The target is a PASTA domain-containing protein from Bacillota.

Target sequence: MISVLGFELKKAVDMLEKCGFTVNCVEYSSRKGVKGNEKRVIRQSFINEDQSRIELVYSLFKTDVDYKAD

Starting design, a 94-residue minibinder: GPKFSPDEIQELIHLLIQLIMAVQEADSVKEVKESLKSMAKKTKDPRPVNVIQRLVKRVINENPGLSDEDILDKIIEGLEKLLDKAVKIKEKNQ

Structure prediction before any mutation:
């Protein structure tokens, strides 16, 4: 299976849809609530037996330092 | 050191995500160290985990006066930056 782990969510969805998969997205619920503004895939799994549907779990990341200027 | 292969980059990304999620839930630096040791035992190739271990050790060693909470925040920051770099390398190889 193509891996989109760590990719920005919109790019990950686009890549998988171009491969013919149906993609469902779920936001990860963090106990401590560390928040950023960049959605990245943290988990990828098939939902069903025929492997036509993929669930992506994403979390929020602060990977871009440009918005931290100042 | 030699460049990481595509398989090593993919393993690095997997381990970084696993550790970032573990650090977010951790209450202490000790818990993070234990998680990292567990990850190291399970990996077939130690090079990706060694990079992560060096990063974590460096953050801890450079910040001896900080609380665990502040050190954990710096660990997450470093891991997220490394993840971004690893993902960009993977994209470039596609």

All structures and binding outcomes here come from computer prediction, not from measurement.

## Variant 1: E25S and E80V

Problem: The binder's Glu25, in helix 1, hydrogen-bonds to the target's Tyr28 and forms a salt bridge with Arg31. Glu80, in helix 4, lies against target Phe61 and hydrogen-bonds to the Lys62 backbone. What do E25S and E80V do?

Solution: Predicted binding is essentially unchanged, so the starting design remains the running best. Ser25 makes a backbone hydrogen bond to target Lys32, and Val80 rests on Thr63. Binder Gln24 and Asp73 pick up target Lys62, which may offset the losses.

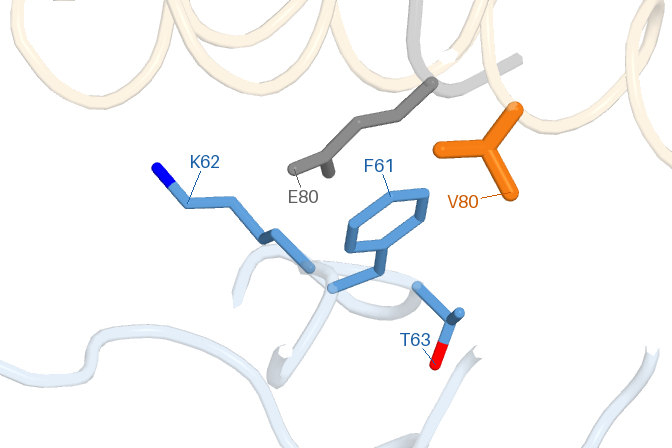
E80V beside target Phe61, Lys62 and Thr63, with the old side chain in gray, the new one in orange and the target in blue. Here and below, any dashes link polar atoms that lie close in one sampled model; a bond that most other predictions lack is treated as absent in the text.

## Variant 2: I20V and L83M

Problem: Binder Ile20 and Leu83 meet the target's Phe61 from helices 1 and 4. How do I20V and L83M fare?

Solution: The pair comes out behind in the prediction. Both new side chains still touch Phe61. A shorter valine or a more flexible methionine may fit the ring less snugly, but either could be responsible.

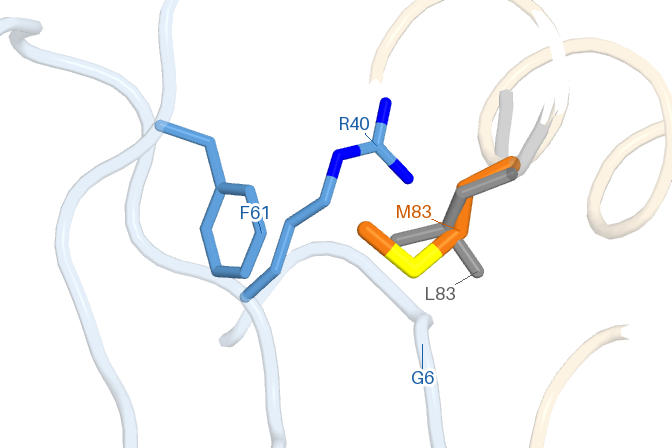
L83M with target Gly6, Arg40 and Phe61.

## Variant 3: E80T

Problem: Binder Glu80 touches both target Phe61 and the Lys62 backbone. What happens with E80T alone?

Solution: It is expected to hurt. Thr80 keeps the Phe61 contact but loses the hydrogen bond. That loss is a plausible cost, and this time the compensating contacts of variant 1 do not appear.

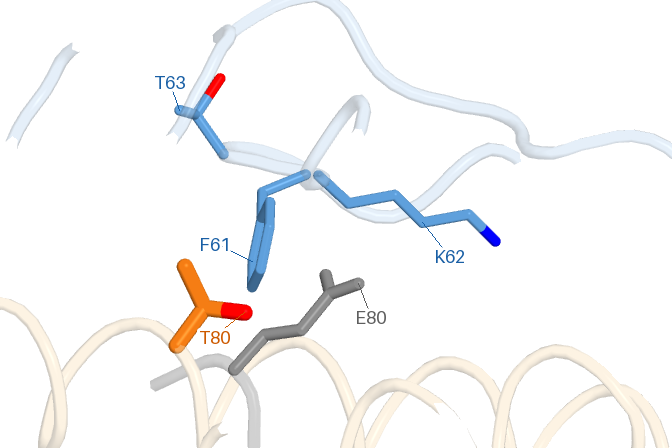
E80T with target Phe61, Lys62 and Thr63.

## Variant 4: E25G

Problem: Binder Glu25 engages target Tyr28 and Arg31. What is the effect of E25G, which removes its side chain?

Solution: Predicted binding is reduced. Gly25 has no lasting contact with the target, whereas serine at least made a backbone hydrogen bond. Glycine may also loosen the end of the helix.

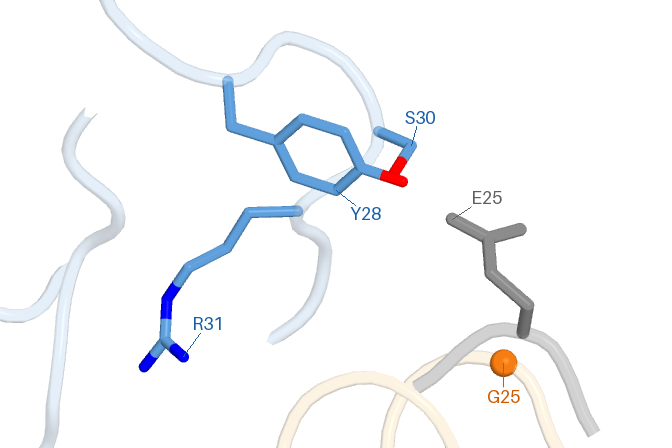
E25G with target Tyr28, Ser30 and Arg31.

## Variant 5: Q10E

Problem: Gln10, in the binder's helix 1, only grazes target Ser3. Does Q10E make a difference?

Solution: It comes out ahead in the prediction and becomes the running best. Glu10 hydrogen-bonds to Ser3, probably because a carboxylate is a good acceptor for a hydroxyl. Binder Lys90 also gains contacts with target Ser3 and the Leu5 backbone, though it did so in variant 2 without an overall benefit.

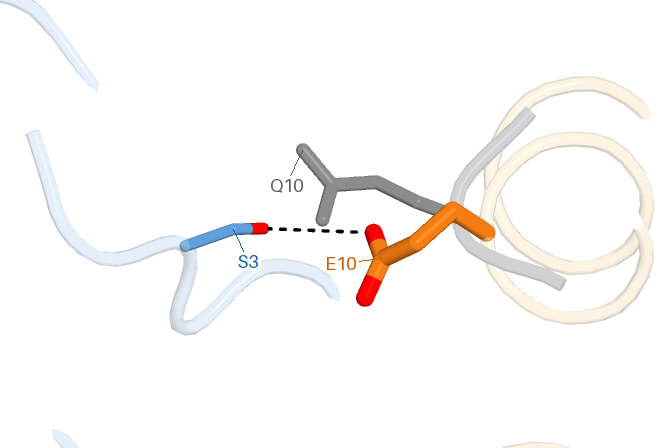
Q10E with target Ser3.

## Variant 6: Q24M and K81Y

Problem: Binder Gln24 brushes target Lys32, Val34 and Ser59, while Lys81 lightly touches Asp64. What comes of the more hydrophobic Q24M and K81Y?

Solution: The prediction hardly moves, and neither change is kept. Met24 settles against target Val34 and Tyr81 against Tyr67, so added contact does not guarantee a predicted gain.

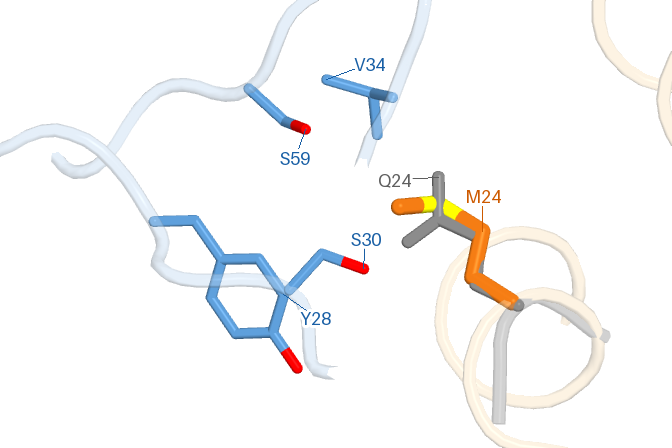
Q24M with target Tyr28, Ser30, Val34 and Ser59.

## Variant 7: M21A and L82Y

Problem: Binder Met21 sits against target Tyr28 and Ile42, while Leu82 has no regular partner on the target. How do M21A and L82Y compare?

Solution: They finish level in the prediction and are left behind. Ala21 only skims Tyr28, and Tyr82 stays off the target. Met21's packing may matter less than it appears to.

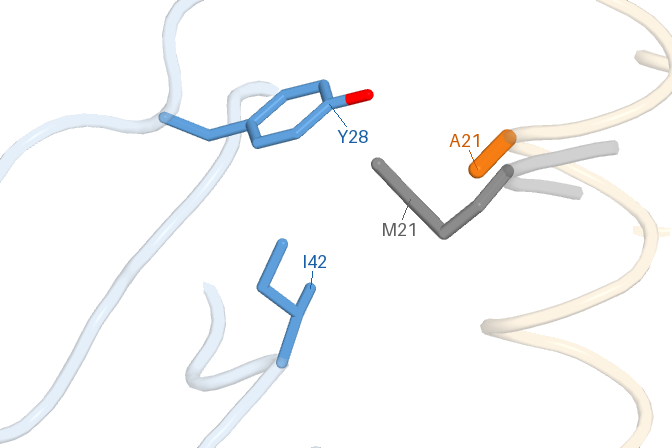
M21A with target Tyr28 and Ile42.

## Variant 8: V51Q and E80D

Problem: Val51, in the binder's helix 3, makes no stable target contact, and Glu80 still touches target Phe61 and Lys62. What follows from V51Q and E80D?

Solution: Predicted binding stays about the same, as the running best does. Gln51 remains out of contact. Asp80 gives up Phe61 and the hydrogen bond but leans on Lys62, where keeping a negative charge may soften the loss.

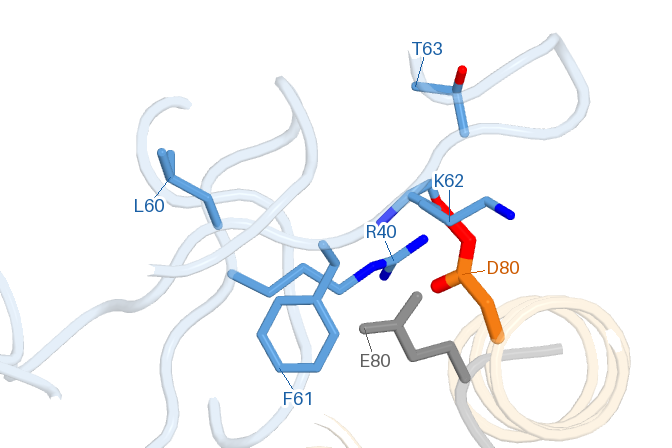
E80D with target Arg40, Phe61, Lys62 and Thr63.

## Variant 9: E10R and L83M

Problem: Binder Glu10 hydrogen-bonds to target Ser3, and Leu83 rests on Phe61. Where do E10R and L83M land?

Solution: They land behind in the prediction. Arg10 loses hold of the target, while Met83 stays on Phe61. The missing Ser3 bond is a likely cost, but L83M has now appeared in two pairs that fell behind and may share the blame.

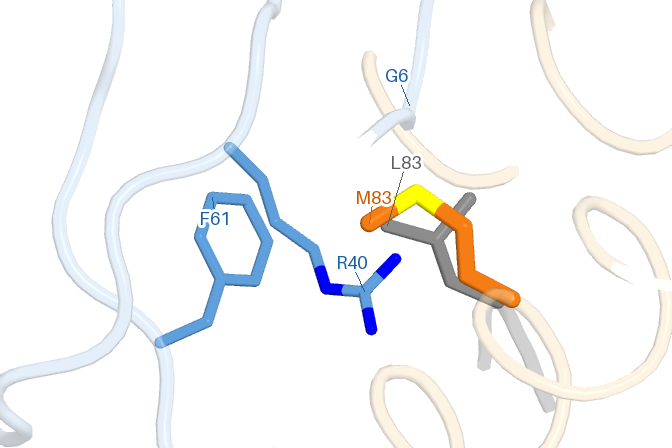
L83M with target Gly6, Arg40 and Phe61.

## Variant 10: L83Y

Problem: Binder Leu83 makes a nonpolar contact with target Phe61. What does an aromatic ring, L83Y, do here?

Solution: Predicted binding is sharply reduced. Tyr83 touches target Gly6 and Arg40 as well as Phe61, but binder Glu80 loses its bond to Lys62 and Glu91 its packing against Lys11. The ring is probably too bulky and disturbs how helix 4 sits.

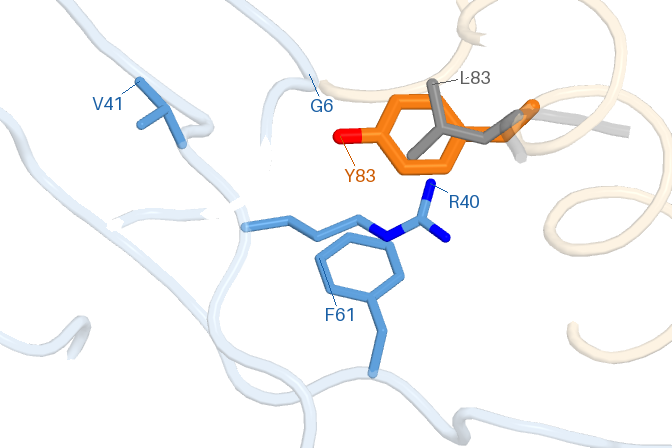
L83Y with target Gly6, Arg40, Val41 and Phe61.

## Variant 11: E91R

Problem: Glu91, late in the binder's helix 4, lies against target Phe7 and Lys11 and forms a salt bridge with the lysine. What happens when E91R reverses its charge?

Solution: The prediction shows little difference, and Glu91 stays. Arg91 keeps only the Phe7 contact, which suggests that the salt bridge contributes little.

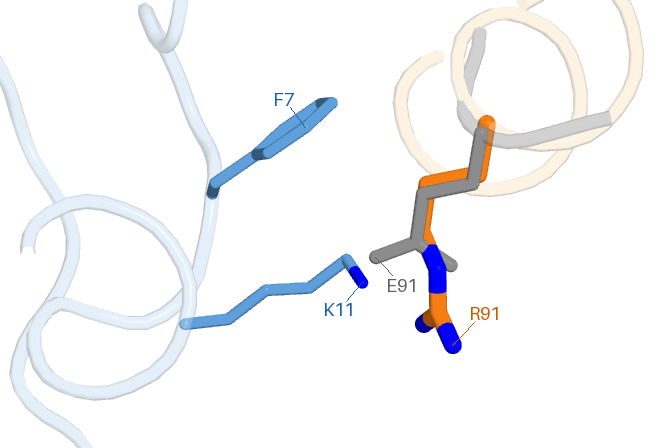
E91R with target Phe7 and Lys11.

## Variant 12: I52V and E77D

Problem: Neither Ile52 in the binder's helix 3 nor Glu77 in helix 4 consistently touches the target. What does shortening both, with I52V and E77D, do?

Solution: Predicted binding is improved, and both changes join the running best. Asp77 forms a salt bridge with target Lys62, while Val52 stays out of contact. The bridge is the likelier explanation, although neither change is tested alone.

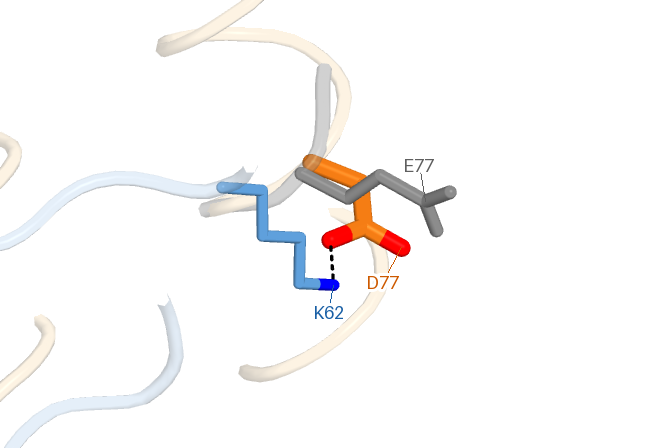
E77D with target Lys62.

## Variant 13: I13V and D84L

Problem: Binder Ile13 packs against target Leu5. Asp84, in helix 4, forms a salt bridge with target Arg40 but also sits near the like-charged Asp64. How do I13V and D84L turn out?

Solution: Together they are expected to help, and both are carried forward. Val13 keeps Leu5. Leu84 lies against target Asp64 and Tyr67, and binder Asp77 and Glu80 now reach Tyr67 too, Glu80 with a hydrogen bond. Less repulsion and more packing may outweigh the lost salt bridge, though I13V could also contribute.

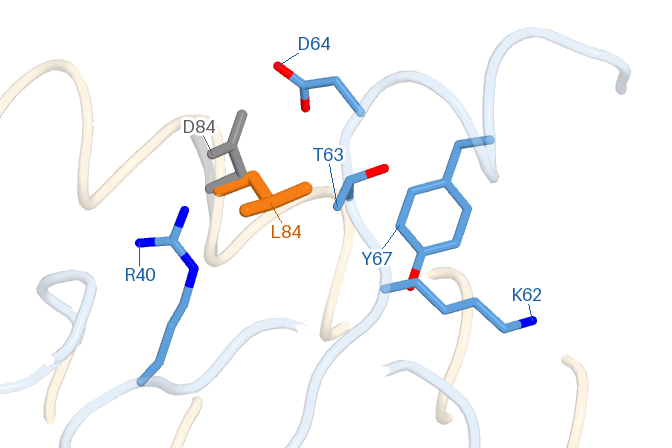
D84L with target Arg40, Lys62, Thr63, Asp64 and Tyr67.

## Variant 14: E80W and E91D

Problem: Binder Glu80 now touches target Phe61 and hydrogen-bonds to Tyr67 and the Lys62 backbone, while Glu91 meets Phe7 and Lys11. What do E80W and E91D bring?

Solution: The pair falls far behind in the prediction. Trp80 lies on Phe61 and Lys62 without those hydrogen bonds, and binder Leu83 loses target Phe61. Asp91 retains Phe7 and the salt bridge, so tryptophan's bulk is the likelier cause.

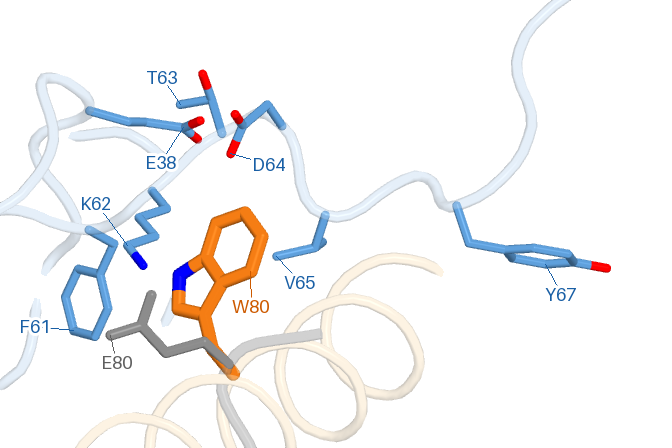
E80W with target Phe61, Lys62, Thr63, Asp64 and Tyr67.

## Variant 15: K81F and L83R

Problem: Binder Lys81 now rests on target Tyr67, and Leu83 on Phe61. What is the result of K81F with L83R?

Solution: They are expected to hurt badly. Phe81 touches target Tyr67 and Ala69, while Arg83 leaves Phe61 and presses against the similarly positive Arg40. Binder Asp77 and Glu80 both lose Tyr67. Repulsion at position 83 is a plausible cause, but Phe81 may also interfere.

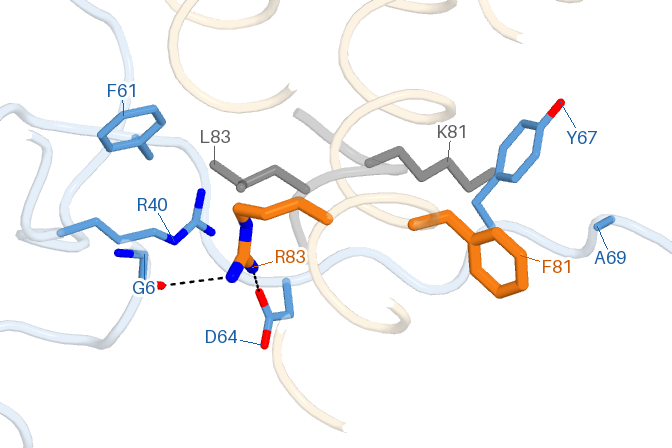
L83R and K81F with target Gly6, Arg40, Phe61, Asp64, Tyr67 and Ala69.

## Variant 16: L83Q

Problem: Glutamine is uncharged and close to leucine in size. How does L83Q behave where the binder's Leu83 meets target Phe61?

Solution: Predicted binding drops. Gln83 makes only glancing contact with target Gly6, Arg40 and Phe61, and binder Asp77 and Glu80 again lose Tyr67. Taken with the earlier variants, this suggests that the site needs both leucine's shape and its nonpolar character.

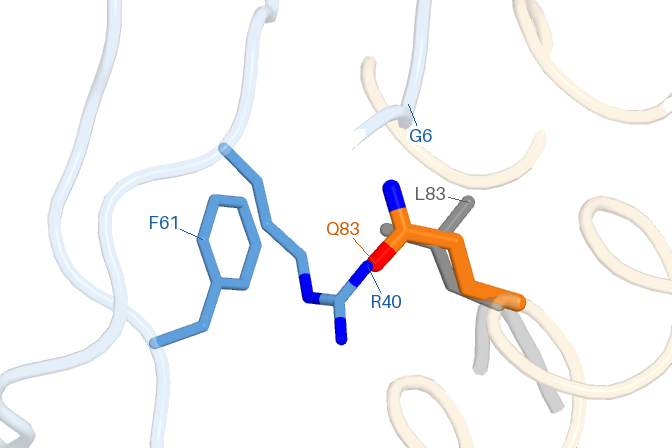
L83Q with target Gly6, Arg40 and Phe61.

## Variant 17: I20F and E91M

Problem: Binder Ile20 touches target Phe61, and Glu91 touches Phe7 and forms a salt bridge with Lys11. What about I20F with E91M?

Solution: This variant trails in the prediction. Phe20 stays on Phe61, and Met91 lies against Phe7 and Lys11 without the bridge. Elsewhere, binder Glu80 loses its bond to target Tyr67, and Asp27 its bridge to Lys32. Since E91R was tolerated, crowding by Phe20 seems the likelier cause.

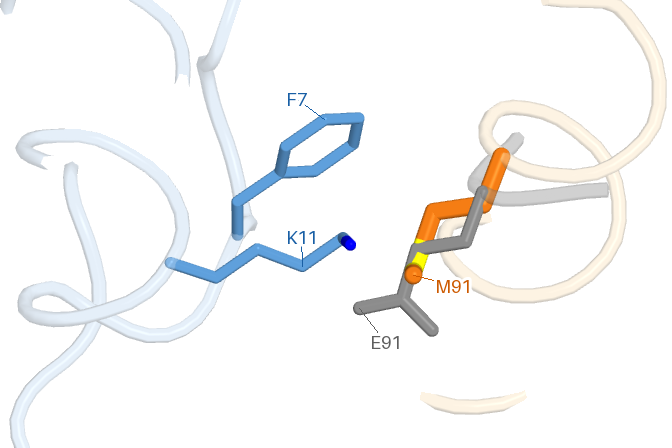
E91M with target Phe7 and Lys11.

## Variant 18: K37R

Problem: Lys37, in the binder's helix 2, lies away from the interface. Does K37R matter?

Solution: Predicted binding is about the same, and the change is not kept. Arg37 preserves the charge and likewise stays clear of the target.

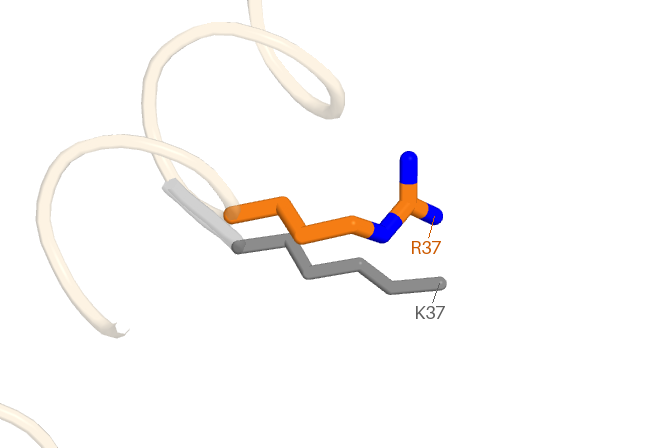
K37R, with no target residue close enough to be drawn.

## Variant 19: E80D

Problem: In the running best, binder Glu80 spans target Phe61, Lys62 and Tyr67. What does E80D do in this setting?

Solution: It is expected to hurt. Asp80 hydrogen-bonds to the Lys62 backbone but no longer reaches Phe61 or Tyr67, and binder Leu84 shifts from target Asp64 and Tyr67 to Thr63. In variant 8, where this change was tolerated alongside V51Q, Glu80 had no Tyr67 contact to lose. Its extra length probably matters more now.

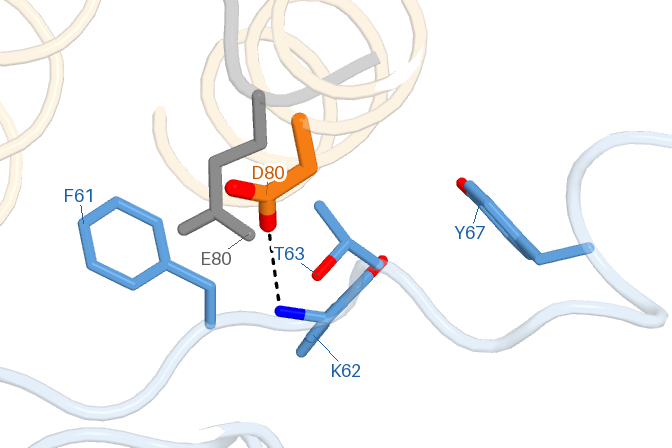
E80D with target Phe61, Lys62, Thr63 and Tyr67.

## What the predictions favor

The best design overall is variant 13, which carries Q10E, I13V, I52V, E77D and D84L. It comes out far ahead of the starting design in the prediction, with a confidently modelled interface.

Final sequence: GPKFSPDEIEELVHLLIQLIMAVQEADSVKEVKESLKSMAKKTKDPRPVNVVQRLVKRVINENPGLSDEDILDKIIDGLEKLLLKAVKIKEKNQ

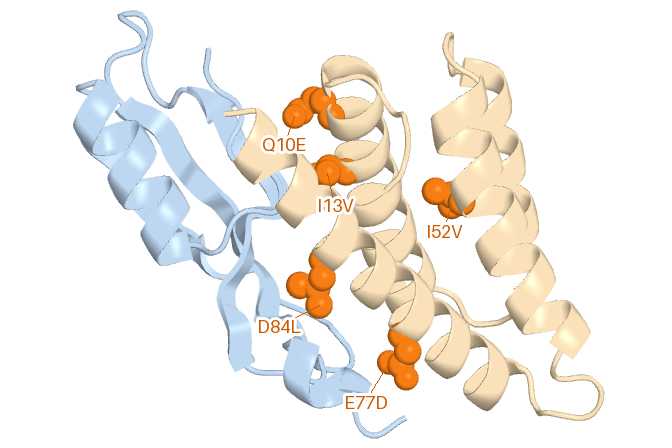
The final complex, with the target in pale blue, the binder in pale orange and the side chains that differ from the start as orange spheres.

Binder helices 1 and 4 carry the interface. The predictions favor medium-sized, branched hydrophobic side chains against target Phe61: leucine at binder position 83 and, less certainly, isoleucine at 20. Binder Val13, Ile17 and Val87 cover the target's Leu5, Ile42 and Phe7, although 17 and 87 are never varied.

Around this core, the predictions favor well-placed acidic residues on the binder: Glu10 for target Ser3, Glu25 for Tyr28 and Arg31, Asp77 for Lys62, and the longer Glu80 to reach both the Lys62 backbone and Tyr67. Next to target Asp64 and Tyr67, they lean toward leucine over aspartate at position 84. Binder positions 21 and 91 appear more forgiving.

The predictions argue against glycine at binder position 25, a shorter or much bulkier residue at 80 once Tyr67 is engaged, and above all an aromatic, polar or positively charged side chain at 83.